# A nanobody against the copper chaperone PCu(A)C

On PCu(A)C, a copper chaperone from Salmonella enterica, this nanobody covers a surface of β-strands rich in aromatic side chains, together with neighbouring loops. All structures and effects on binding described here are computed, not measured.

Target: MKNYEGEELAFLVPLSHVNHSYIPESEFSPNEGGFVFISMGTAYINLKSSKTYYLEYSIFNKSGVDILKQDENSMSGFSNLYSPENDNELPISSLFHMFLKMPDGIYKCTMKLLNKDKTCLDEKSIKFIVTSEQP

Starting binder: EVQLVESGGGLVQPGGSLTLSCAASGFTFSDNQMAWYRQAPGKKRELVAGIVDDPITEYMDSVKGRFTISRDNAKNSVYLQMNSLRAEDTAVYYCARERVWSFDVPVPAHWGQGTLVTVSS

Modelled complex:
């Protein structure tokens, strides 16, 4: 049964910062300290101004560990996206920036759109790779 | 314990300048992105500027060209140079430590106690 009125994440795309622009990429290189600057872009479809929405996001390493939660801030990976009480305009898209210590390997970013009850309305995942070798 | 201590706020005339400073302790400063937020009376706290590494910086549109964020990893400090100040820049300014940041969506952060900037005609 088709329902084109459901709330969705339109996409999830990893981005690198190159020449003052954000460029879609699947491969990232760490700096000399082992840190990767990476951005994630997403967009929203069919949000309602009368409803409350949250985002929950994670970055999983090869072993399935959420690296956003390895440090002290357990609230990383959760955002108050919109509520009628606190916000005037529905979001159209969002850009998230991260500066994370990332050993070489394949990573999966997962983003969930949640309603007021924290029920998942939609979920997107995208993989990217971190490699420290330079030509 | 994470501590962020802002300073440099004060009263300034429109068109004037101020430099805000934030001294950080209780974490590995060079491993973290830092930001300045502000909150005017009756308004939500908003991201003003963020810095990952020099030259990777981002600014809200209304302050581009007027404000400059910088950091000194040797002094565990982050700065906000504010030029061409306007009445609408009046707010309490907060230094923040964060692993994720966004101009579009509020994200959790560690905050300082803030420093008041008043721009009065």
């Amino acid at each position: 049964m088709k329902n084109y009125e459901g709330e969705e994440l339109a996409f999830l795309v990893p981005l690198s910062h190159v020449n003052h622009s954000y460029i879609p990429e699947s491969e990232f290189s760490p700096n000399e300290g082992g840190f990767v600057f990476i951005s994630m872009g997403t967009a929203y479809i069919n949000l309602k101004s009368s409803k409350t929405y949250y985002l929950e996001y994670s970055i999983f390493n090869k072993s399935g560990v959420d690296i956003l939660k390895q440090d002290e801030n357990s609230m990383s990976g959760f955002s108050n996206l919109y509520s009628p009480e606190n916000d005037n305009e529905l979001p159209i898209s969002s850009l998230f920036h991260m500066f994370l210590k990332m050993p070489d390997g394949i990573y999966k970013c997962t983003m969930k759109l949640l309603n007021k009850d924290k029920t998942c309305l939609d979920e997107k995942s995208i993989k990217f790779i971190v490699t420290s070798e330079q030509p | 314990e994470v501590q962020l201590v802002e300073s440099g706020g004060g009263l300034v005339q429109p068109g004037g300048s101020l430099t805000l400073s934030c001294a950080a302790s209780g974490f590995t400063f060079s491993d973290n992105q830092m930001a300045w937020y502000r909150q005017a009376p009756g308004k939500k706290r908003e991201l003003v500027a963020g810095i990952v590494d020099d030259p990777i910086t981002e600014y809200m549109d209304s302050v581009k060209g007027r404000f400059t964020i910088s950091r000194d990893n040797a002094k565990n400090s982050v700065y906000l140079q504010m030029n061409s100040l306007r009445a609408e820049d009046t707010a309490v300014y907060y230094c923040a430590r964060e692993r994720v940041w966004s101009f579009d969506v509020p994200v959790p952060a560690h905050w300082g106690q803030g420093t008041l900037v008043t721009v009065s005609s």

Numbering is sequential along each chain, not by an antibody scheme. Substituted residues belong to the binder, and their contact partners to the target. Each design is made from and compared with the reference, the best binder so far.

## Design 1

Arginine 99 changes to lysine and serine 102 to aspartate, both in CDR3. The arginine hydrogen-bonds to the backbone of Ile67 and Leu68; the serine bonds to that of Leu95 and rests against Phe96. Once both substitutions are introduced, the nanobody becomes a weaker predicted binder. It cannot be placed reliably, so contacts offer no explanation.

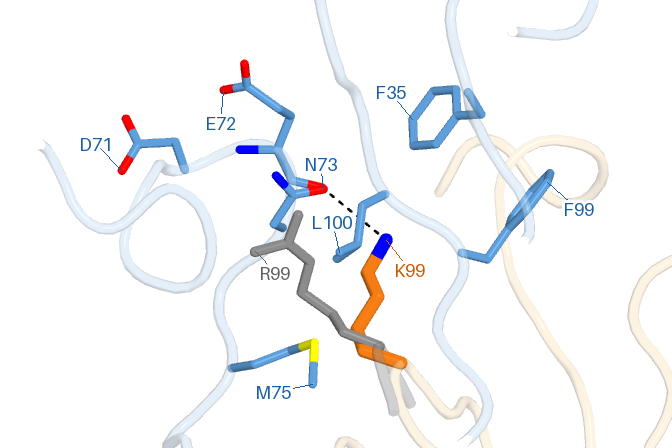
Arginine 99 (gray) to lysine (orange), with target residues including Phe35, Glu72 and Met75 in blue. The close-ups each come from a single predicted structure, whose polar contacts are dashed; the discussion ignores those that don't recur across predictions.

## Design 2

Glutamine 33 changes to proline in CDR1, and valine 100 to alanine in CDR3. The glutamine only grazes His97, Met98 and Phe99, while the valine contacts Tyr57, Phe96 and Met98. Introducing the pair raises predicted affinity, and this design becomes the reference. Pro33 lies against Phe99, Ala100 meets Met75 and Met98, and binder Arg99 gains contact with Phe35. Proline's nonpolar ring may suit its aromatic neighbour, though either substitution could be responsible.

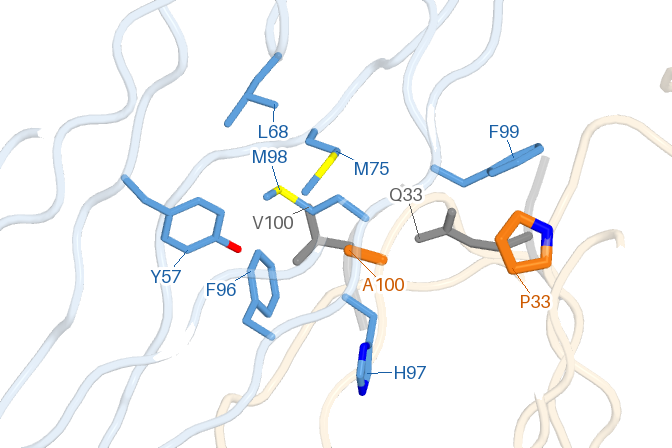
Valine 100 to alanine and glutamine 33 to proline, near target Met75, Met98 and Phe99.

## Design 3

Tryptophan 101 changes to asparagine and serine 102 to methionine. The tryptophan lies against His97 and pairs with it backbone to backbone, beside the serine's bond to Leu95. The predicted effect is a large drop in affinity. No dependable binding arrangement emerges; lost aromatic surface or crowding at position 102 could be the cause.

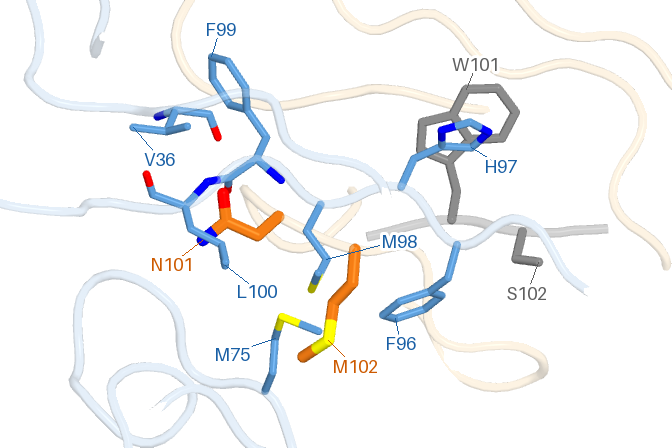
Tryptophan 101 to asparagine and serine 102 to methionine, overlaid on the reference pose near target Phe96 and His97.

## Design 4

Serine 102 changes to glycine and valine 105 to isoleucine. Both original residues touch Phe96, and the valine also reaches Leu55. With these in place, modelled binding is much weaker. The binder's position is uncertain, but glycine lacks a hydroxyl and may loosen the loop.

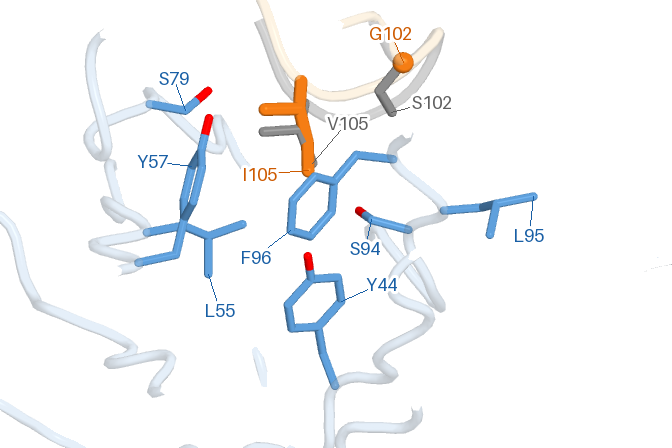
Valine 105 to isoleucine and serine 102 to glycine, near target Leu55, Leu95 and Phe96.

## Design 5

Aspartate 53, a CDR2 residue without a steady partner, changes to histidine, and valine 105, against Leu55 and Phe96, to asparagine. Introducing them sharply lowers predicted affinity. His53 reaches Phe99, and Asn105 sits against Leu81 and Phe96. Placing a polar amide among hydrophobic groups plausibly costs more than the added contact returns.

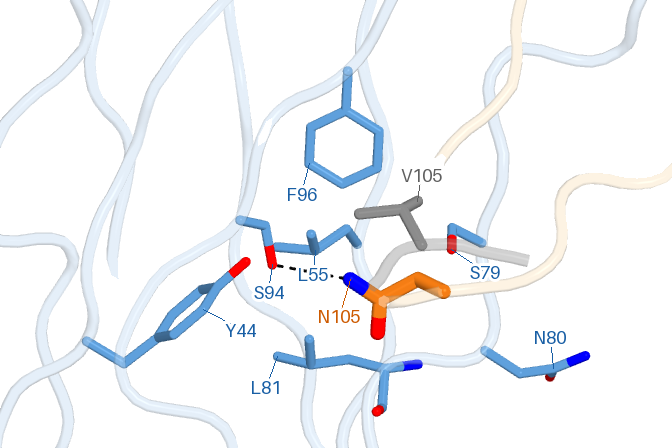
Valine 105 to asparagine, near target Leu55, Leu81 and Phe96.

## Design 6

Aspartate 31, which touches Phe35, changes to leucine, and tryptophan 101, the partner of His97, to histidine. The computed result is far lower affinity. The new contacts cannot be assigned, although the smaller, more polar imidazole may be a poor replacement for indole.

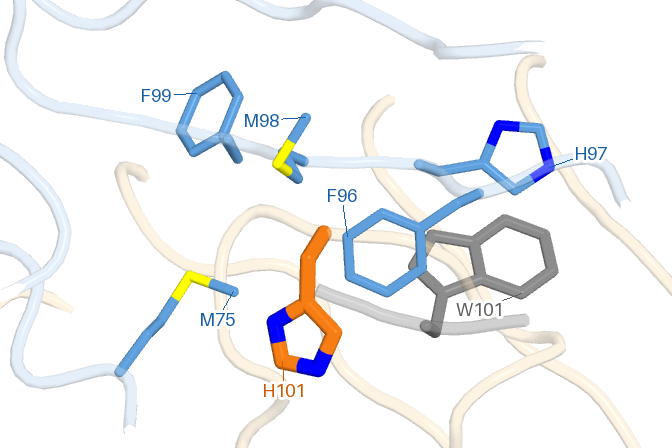
Tryptophan 101 to histidine, overlaid on the reference pose near target His97 and Phe99.

## Design 7

Aspartate 53 changes to leucine and isoleucine 56 to lysine. The aspartate has no lasting contact, whereas the isoleucine meets His17 and Phe37. Once both are replaced, the binder is expected to hold more weakly. Leu53 touches Phe99, and Lys56 retains only Phe37. A charge beside that ring may be unfavourable.

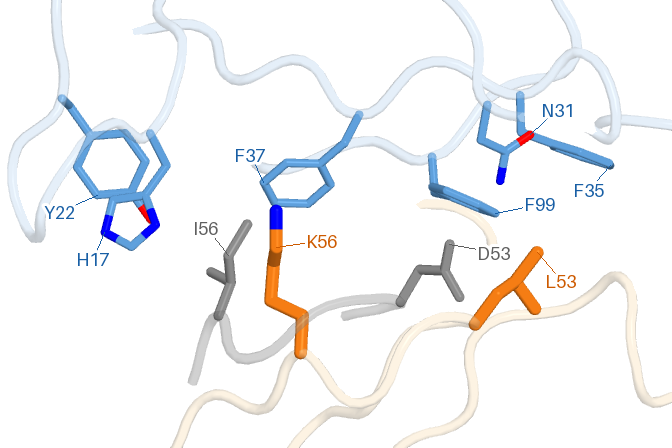
Isoleucine 56 to lysine and aspartate 53 to leucine, near target His17, Phe37 and Phe99.

## Design 8

Alanine 100, against Met75 and Met98, changes to valine, and aspartate 104 to asparagine. The aspartate touches Ser94 and hydrogen-bonds to the Leu95 backbone. Making these substitutions lowers predicted affinity. Val100 contacts Tyr57 and Met98, while Asn104 stays against Ser94 but bonds to the Ser93 backbone instead. Losing the link to Leu95 may account for the decline.

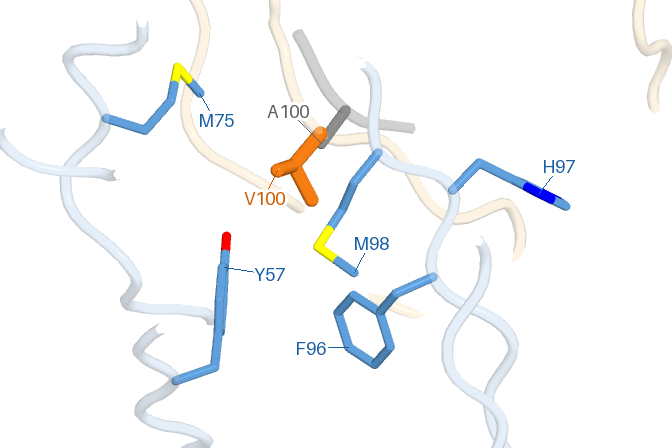
Alanine 100 to valine, near target Tyr57, Met75 and Met98.

## Design 9

Serine 102, bonded to Leu95, changes to threonine, and proline 106 to leucine. The proline touches Asn80, and its backbone hydrogen-bonds to Ser79. The modelled consequence is a steep fall in affinity. No trustworthy complex results, so crowding by threonine's extra methyl group is only a possibility.

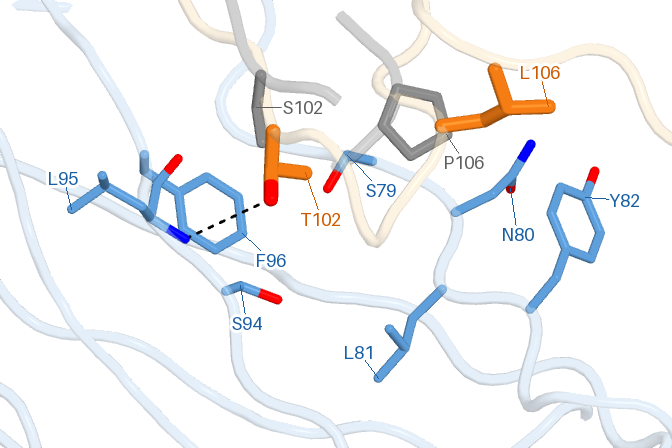
Serine 102 to threonine and proline 106 to leucine, near target Ser79, Asn80 and Leu95.

## Design 10

Alanine 100, against Met75 and Met98, changes to valine, and proline 106, against Ser79 and Asn80, to leucine. Once these are introduced, the nanobody becomes a much tighter predicted binder and the new reference. Val100 keeps both methionine contacts, Leu106 scarcely reaches Ser79, and binder Trp101 gains Met98 and Phe99.

Releasing proline's backbone constraint while adding bulk at position 100 may let CDR3 settle more closely. Neither substitution is tested alone, but the result suggests that their companions contribute to the losses in designs 8 and 9.

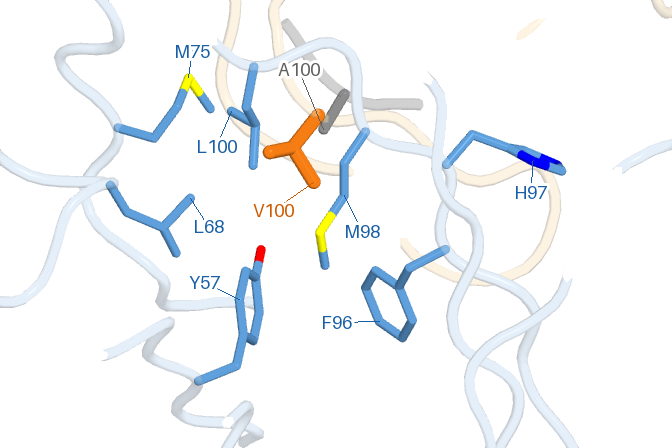
Alanine 100 to valine, near target Met75, Phe96 and Met98.

## Design 11

Glutamate 58 changes to serine and serine 102 to leucine. The glutamate hydrogen-bonds to Tyr22 and touches His97; Ser102 still engages Leu95 and Phe96. Introducing the pair greatly reduces expected affinity. The binding geometry is unresolved, but both substitutions could remove hydrogen bonds.

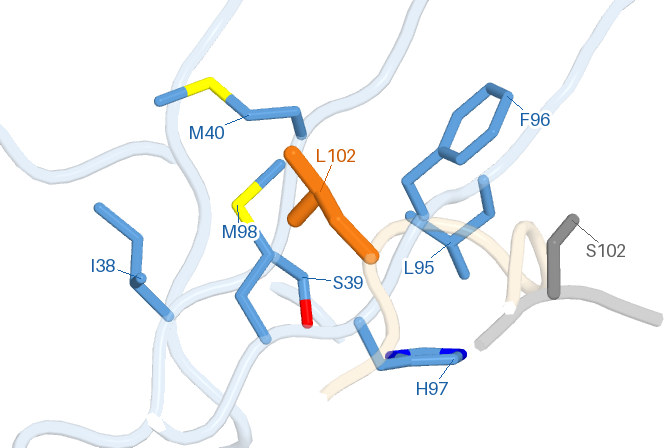
Serine 102 to leucine, overlaid on the reference pose near target Leu95 and Phe96.

## Design 12

Arginine 99 changes to aspartate and tryptophan 101 to asparagine. The arginine now contacts Phe35, Asn73, Met75 and Leu100 and bonds to the backbones of Glu72 and Phe99. The tryptophan spans Phe37 and His97 through Phe99. The predicted effect is a large loss of affinity. No reliable placement is found, and two short polar side chains probably cannot cover so much surface.

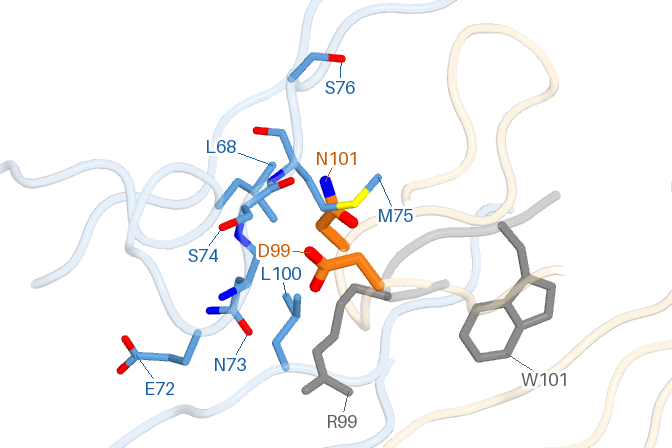
Tryptophan 101 to asparagine and arginine 99 to aspartate, overlaid on the reference pose near target Glu72, Asn73 and Met75.

## Design 13

Arginine 99 changes to phenylalanine and valine 100 to tryptophan. Both original residues touch Met75, and the arginine reaches Glu72 and Asn73 in the same loop. With the two aromatics in place, modelled binding is weaker. The new phenylalanine keeps only Leu100 and the backbone bond to target Phe99. Trp100 contacts Met40, Ile59, Leu68, Phe96, Met98 and Cys109, while binder Pro108 and His110 meet Met75. This packing may not repay the loss of arginine, or the indole may be too bulky.

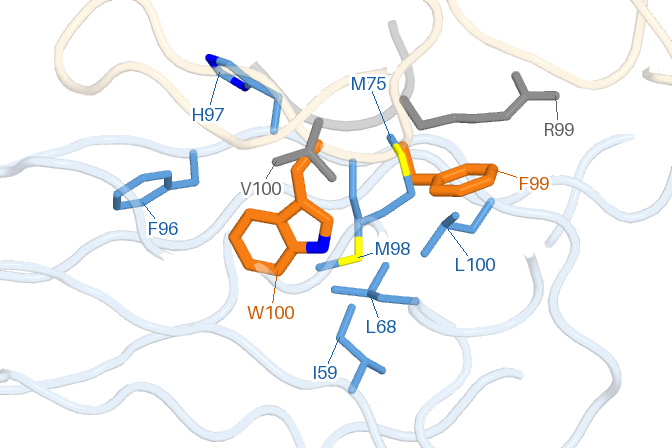
Valine 100 to tryptophan and arginine 99 to phenylalanine, near target Ile59, Leu68 and Leu100.

## Design 14

Valine 100, against Met75 and Met98, changes to leucine, and serine 102, against Leu95 and Phe96, to glycine. Introducing them strongly lowers computed affinity. Leu100 adds Tyr57, but Gly102 hardly meets the serine's partners. The binder shifts, separating its Asp31 from Phe35 and its Trp101 from Met98, and breaking the salt bridge from its Lys44 to Asp87. This suggests that the serine anchors the loop.

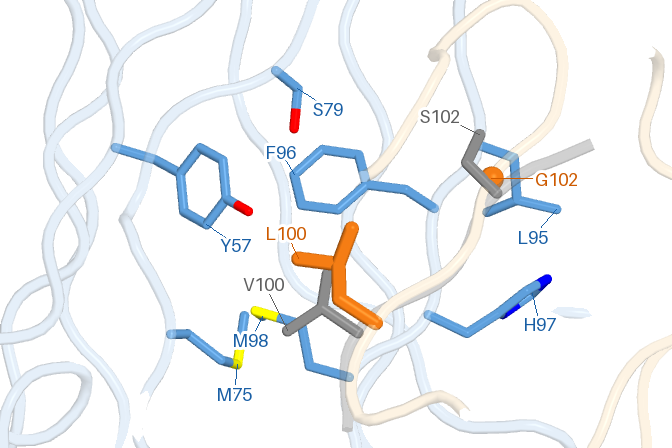
Valine 100 to leucine and serine 102 to glycine, near target Tyr57, Leu95 and Phe96.

## Design 15

Proline 33, against Phe99, changes to methionine, and aspartate 104, bonded to Leu95, to asparagine. The predicted result is lower affinity. Met33 spreads over Phe37, Met98 and Phe99, exactly the contacts that binder Trp101 loses, so the two may compete for space. Asn104 bonds to Ser93 and Ser94 but again gives up Leu95.

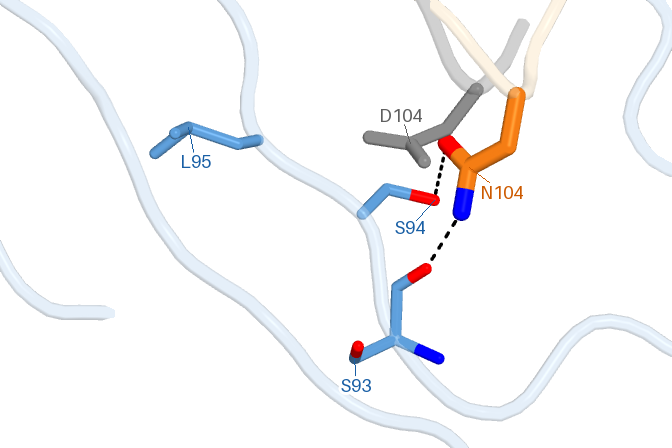
Aspartate 104 to asparagine, near target Ser93, Ser94 and Leu95.

## The preferred interface

Design 10 ranks highest, with predicted binding far better than that of the starting binder and an interface modelled with moderate confidence. Its net substitutions are glutamine 33 to proline and proline 106 to leucine.

Final binder: EVQLVESGGGLVQPGGSLTLSCAASGFTFSDNPMAWYRQAPGKKRELVAGIVDDPITEYMDSVKGRFTISRDNAKNSVYLQMNSLRAEDTAVYYCARERVWSFDVLVPAHWGQGTLVTVSS

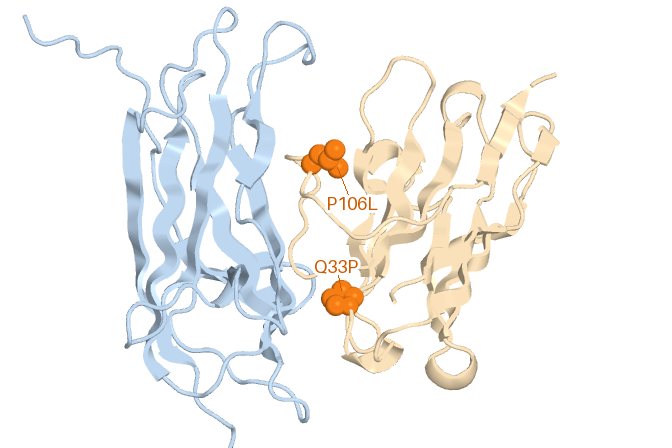
The final complex, with the target pale blue, the binder pale orange, and binder Pro33 and Leu106 as orange spheres.

The predictions favour a CDR3 that follows the target strand from Ser94 to Leu100. Binder Arg99 and Trp101 combine backbone pairing with broad side-chain packing, while the small, polar Ser102 and acidic Asp104 bond to the Leu95 backbone. Modest hydrophobic residues suit position 100, beside Met75 and Met98, and positions 105 and 107, beside Phe96. Around this core, binder Pro33, Val52 and Ile56 cover aromatic rings, and Glu58 and Lys44 supply polar links.

Although substitutions are always tested in pairs, every design replacing Arg99, Trp101, Ser102 or Asp104 fares worse. The predictions also argue against polar residues at binder positions 56 and 105, and against bulk at 33 that intrudes on the surface held by Trp101.